# Mutations in a nanobody directed at a zinc ribbon protein

The binder, a 123-residue nanobody, covered a surface of strands and loops on a zinc ribbon domain-containing protein from a Chloroflexota bacterium. This surface combined a hydrophobic patch with charged side chains. All structures and binding outcomes described here were computed predictions, not measurements.

Target sequence: MTDQRLKFKCWNSDCQEEYSLLRSTEGVRIVLVACPFCGAEAEVDLKPYERRTTPTMRGDKTGEQTTLQLPDVLPTRPRSR

Starting nanobody: QVQLVESGGGLVQAGGSLRLSCAASGSISYIWGEGWYRQAPGKERELVAAIAIDGTARYADSVKGRFTISRDNAKNTVYLQMNSLKPEDTAVYYCNFLIPDSEYGYGDVYKYWGKGTPVTVSS

Numbering runs sequentially along each chain, without an antibody scheme, and residues belong to the binder unless assigned to the target. In the starting design, which served as the first lead, CDR1 lay against target L21 to R23, CDR2 covered target P36 and F37, and CDR3 reached target residues including R23, A34, E41 and R79.

Design 1. The mutations T56M+L98P+D108N were made, and the predicted outcome was a large decline in binding. In the current lead, T56 touched target F37, L98 rested on target A34 and P36, and D108 formed a salt bridge with target R79. The variant could not be placed reliably, but proline may have distorted CDR3, and asparagine removed the bridging charge.

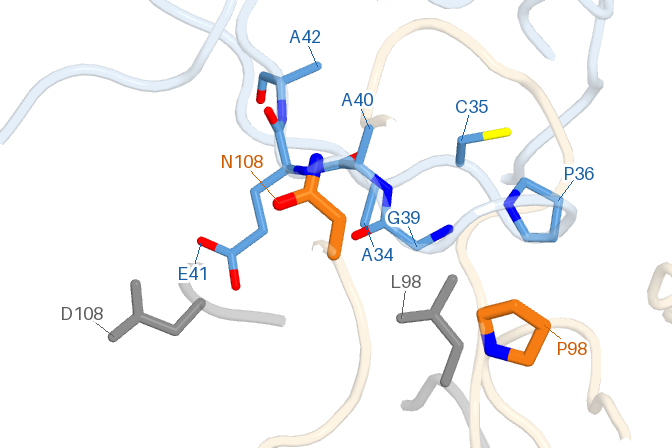
L98P+D108N laid onto the earlier pose near target A34, P36, G39 and E41, with old side chains gray, new ones orange and target residues blue. The close-ups each come from a single predicted structure, whose polar contacts are dashed; the discussion ignores those that don't recur across predictions.

Design 2. According to the model, G33Y+A50L+G105L likely diminished binding greatly. G33 had grazed target P36, A50 had sat against target F37, and G105 had made backbone hydrogen bonds with target S24 and L32. No dependable complex emerged, possibly because larger side chains crowded these close approaches.

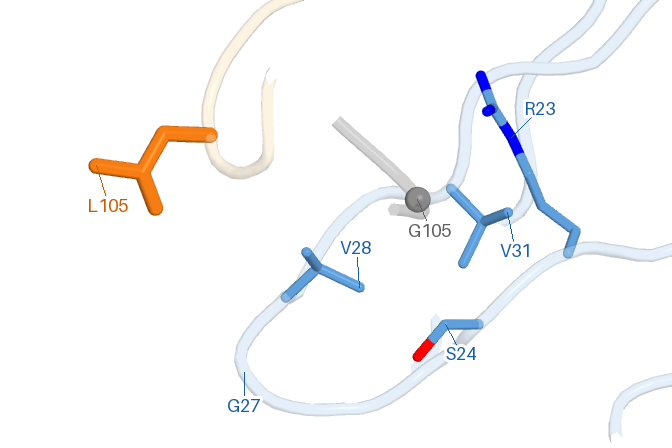
G105L laid onto the earlier pose near target R23, S24 and V28.

Design 3. With W32E+L98F, predicted binding went down. W32 had contacted target L21, R23 and V33 and hydrogen-bonded to the backbone of target L22. Glutamate offered neither the broad ring nor its hydrogen-bond donor, and phenylalanine may have fitted poorly at target A34 and P36, although the new geometry was uncertain.

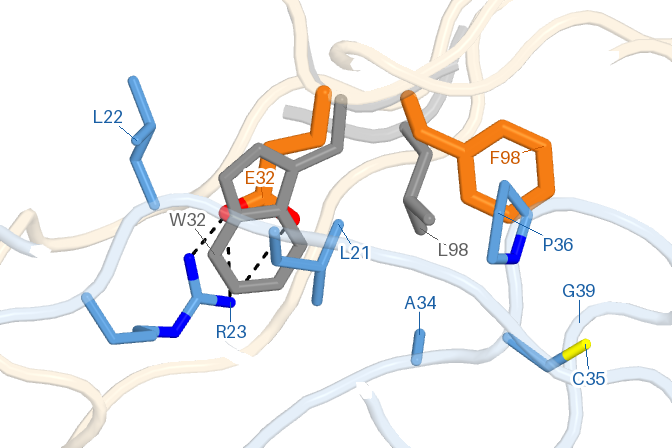
W32E+L98F with target L21, L22, R23, A34 and P36.

Design 4. Against the current lead, A50L+Y106H+D108E ranked far lower for predicted binding. The original residues had met target F37, V28 and R79, respectively, and the variant had no trustworthy placement. Glutamate preserved the charge, so its extra length, crowding by leucine or loss of the tyrosine contact were plausible causes.

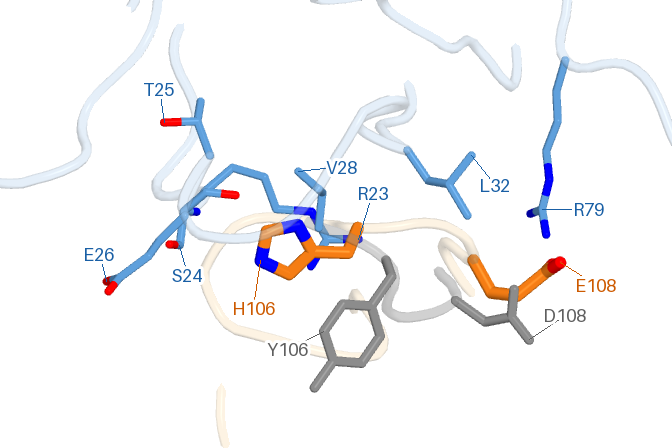
Y106H+D108E laid onto the earlier pose near target V28, L32 and R79.

Design 5. For modelled binding, R58P+D108N was strongly detrimental. R58 had lain against target F37 and paired with target E17, while D108 had paired with target R79. The variant's position was unresolved, but removing the charges behind these salt bridges probably contributed. The starting design remained the current lead.

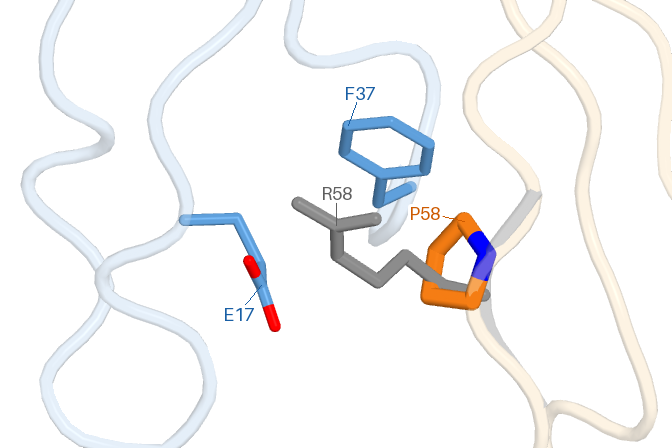
R58P laid onto the earlier pose beside target E17 and F37.

Design 6. The binder received D101K+S102N+D108H, and the computed outcome was an improvement. H108 exchanged the salt bridge for hydrogen bonds to target E41 and R79, also leaning against the latter. Position 102 lost its backbone hydrogen bond to target R23, and position 101 had no lasting contact before or after. The binder shifted, taking W32 away from target L22, R23 and V33 to target P36 and the backbone of target A34. Histidine may have suited a site with both acidic and basic neighbours, though its effect was not isolated. This design became the current lead.

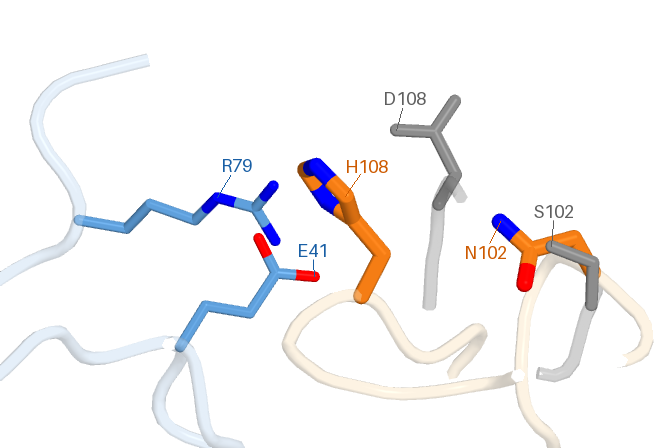
D108H+S102N with target E41 and R79, the old binder laid onto the new pose.

Design 7. The model indicated that L98V+G107E+V109I likely weakened binding severely. L98 had covered target P36 and G39, V109 had adjoined target A34 and G39, and the G107 backbone had hydrogen-bonded to target R79. With no reliable structure, a disturbed fit of CDR3 could only be inferred.

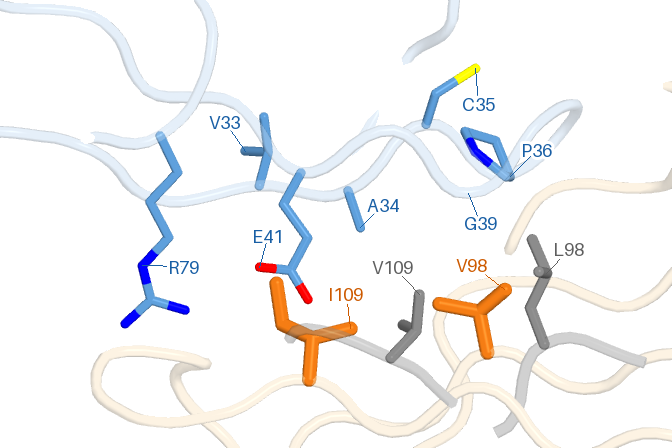
V109I+L98V with target A34, P36, G39 and E41.

Design 8. When A50V+D54Q+G107N was introduced, predicted binding fell. V50 still met target F37, and Q54 remained only marginally in touch with target S20. N107 kept the backbone bond to target R79 and reached target L32, while Y106 gained a backbone bond to target A34. These contacts did not explain the decline.

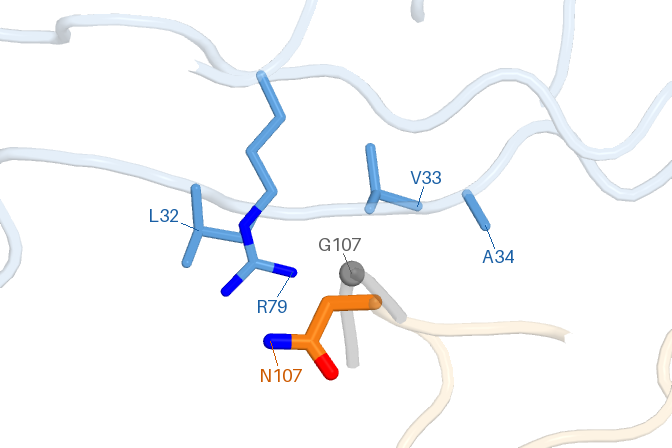
G107N with target L32, V33, A34 and R79.

Design 9. Compared with the current lead, G33D+A52K+R58K ranked much lower for computed binding. G33 and A52 had faced target P36, and A52 also touched target F37, so the new charges probably suited this nonpolar patch poorly. Lysine may also have failed to reproduce the hold of R58 on target E17 and E18. No clear binding mode was found.

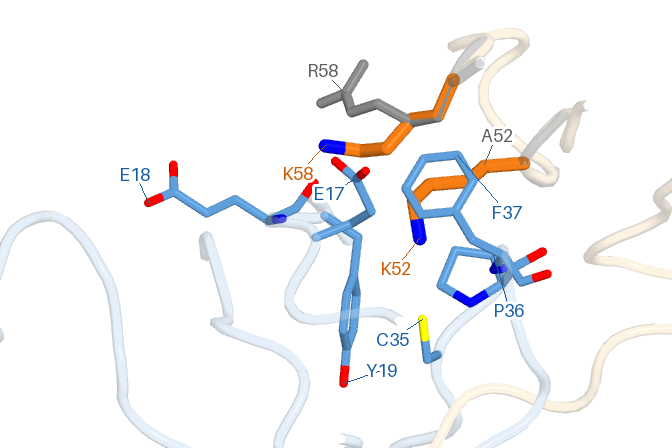
R58K+A52K laid onto the earlier pose near target E17, E18, P36 and F37.

Design 10. In terms of predicted binding, T56G+H108N was highly unfavorable. Glycine gave up most of the contact that T56 had made with target F37. N108 still hydrogen-bonded to target R79 but no longer lay against it, and it touched target E41 without the former hydrogen bond. Either mutation could have been responsible.

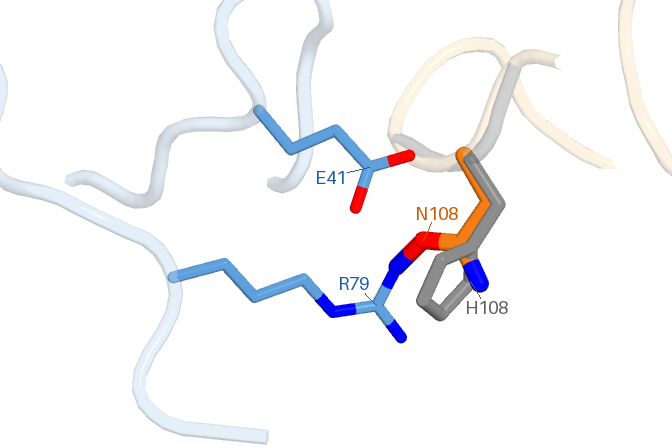
H108N with target E41 and R79.

Design 11. The mutations A50T+R58Y+G107W were applied, and the predicted result was a steep decline. Tyrosine could not keep the salt bridge to target E17, threonine added polarity beside target F37, and tryptophan added bulk where the backbone had met target R79. The complex was too uncertain to show which mattered.

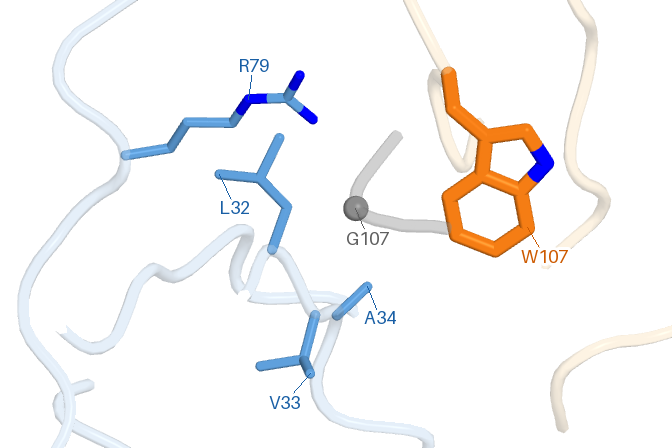
G107W laid onto the earlier pose near target L32, A34 and R79.

Design 12. By the model's estimate, A57T+P100A+H108D likely reduced binding sharply. T57 gained a faint contact with target F37, and position 100 stayed out of steady contact. D108 restored the salt bridge to target R79, but its position lost the hydrogen bond to target E41, and G107 lost its bond to target R79. Repulsion between aspartate and target E41 was a possible cause.

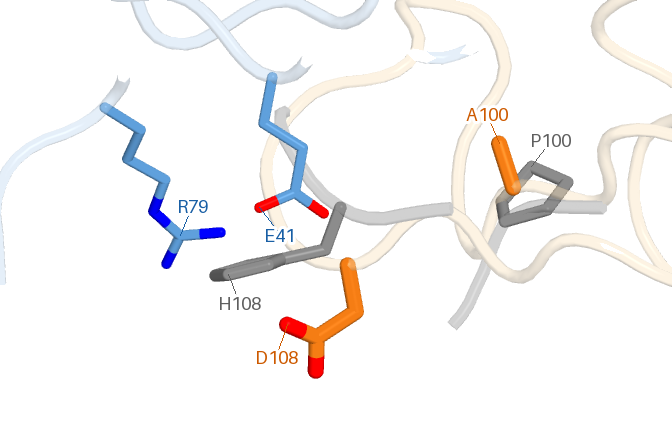
H108D+P100A with target E41 and R79.

Design 13. With G33S+T56V, expected binding dropped substantially. The variant lacked a credible placement. Even serine may have been too large beside target P36, or the hydroxyl of T56 may have helped to position CDR2 against target F37.

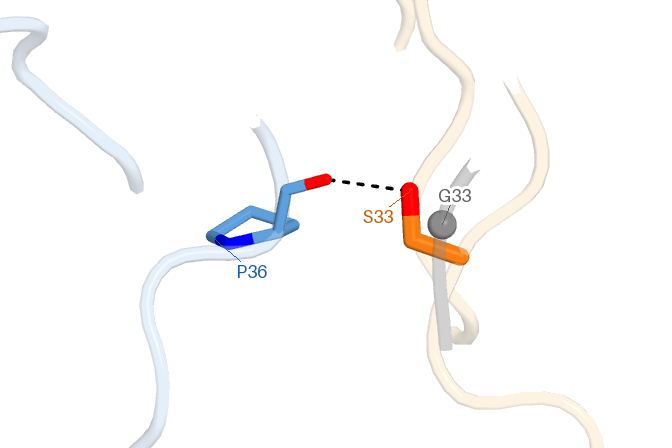
G33S beside target P36.

Design 14. Relative to the current lead, still design 6, I51Y+L98D+K111Q ranked far lower for modelled binding. I51 had skimmed target P36 and F37, and K111 had hydrogen-bonded to the backbone of target C38. The new arrangement was undetermined, but replacing leucine with a charge against target P36 and G39 was plausibly costly.

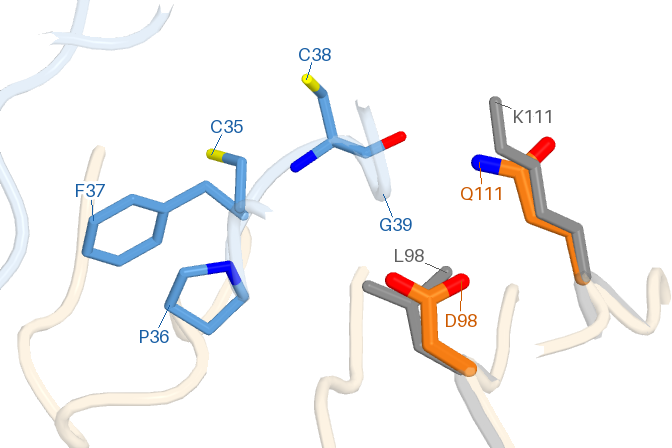
L98D+K111Q laid onto the earlier pose near target P36, C38 and G39.

Design 15. For predicted binding, E34M+A57T+P100A was beneficial. Positions 34 and 100 made no persistent contact before or after, T57 just reached target F37, and D54 gained a salt bridge with target R5. The mutated residues' own contacts thus explained little. Design 12 had shared A57T+P100A, so the opposite outcomes pointed to harm from H108D, help from E34M, or both. This design became the current lead.

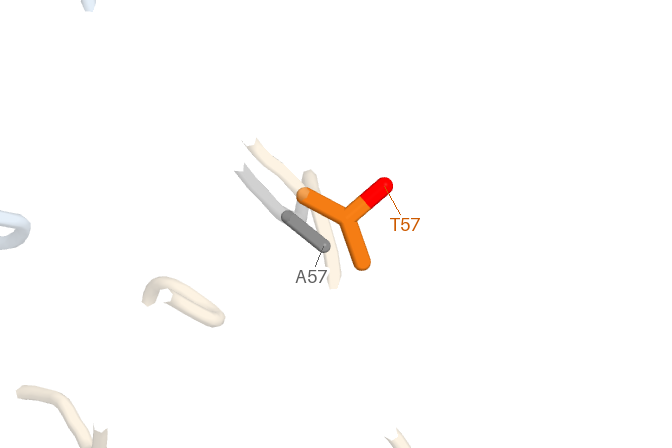
A57T, with no target residue close enough to be drawn.

Design 16. The mutations I53Y+G105S were added, and computed binding improved. Whereas I53 had only brushed target P36, Y53 hydrogen-bonded to the backbone of target S20. S105 lost the slight contacts of glycine with target A34 and R79, but neighbouring Y106 settled against target L21 and V33 and hydrogen-bonded to target R23. These gains apparently outweighed reduced packing by W32 and loss of the D54 salt bridge. Both mutations were kept, and neither could be credited alone.

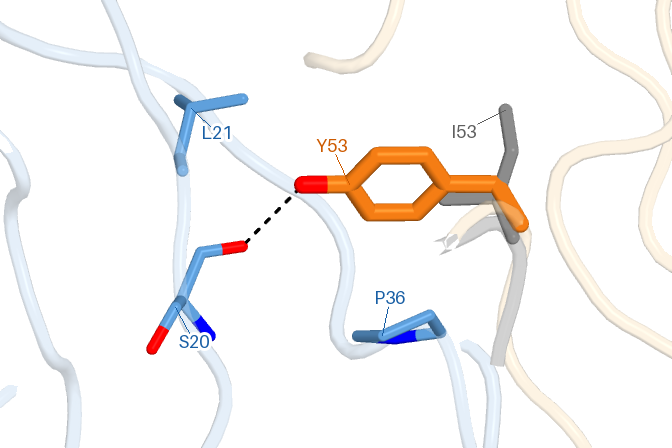
I53Y with target S20, L21 and P36.

Design 16 was the best overall, carrying E34M+I53Y+A57T+P100A+D101K+S102N+G105S+D108H. Its predicted binding was far better than that of the starting design, and its interface was modelled with confidence.

Final nanobody: QVQLVESGGGLVQAGGSLRLSCAASGSISYIWGMGWYRQAPGKERELVAAIAYDGTTRYADSVKGRFTISRDNAKNTVYLQMNSLKPEDTAVYYCNFLIAKNEYSYGHVYKYWGKGTPVTVSS

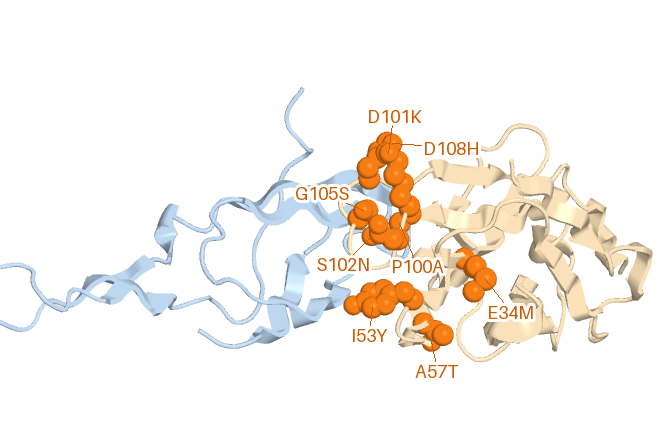
The final complex, with the target pale blue, the binder pale orange and side chains that differ from the start shown as orange spheres.

The predictions favored a close nonpolar fit over target A34 to G39: small A50 and A52 against target F37, aromatic W32 and aliphatic L98 against target P36, and V109 over target A34 and G39. Around this core, they favored arginine at 58 for target E17, histidine at 108 for target E41, and glycine at 107, with its backbone bonded to target R79. Tyrosines suited the strand from target S20 to R23, with Y53 supplying a hydrogen bond and Y106 both bonding and packing.

Because mutations always came in groups, the changes to avoid were inferred rather than isolated. The predictions disfavored designs that enlarged G33, A50 or G107, replaced T56, R58 or L98, exchanged H108 for asparagine or aspartate, or put new charges against the hydrophobic patch at target P36 and F37.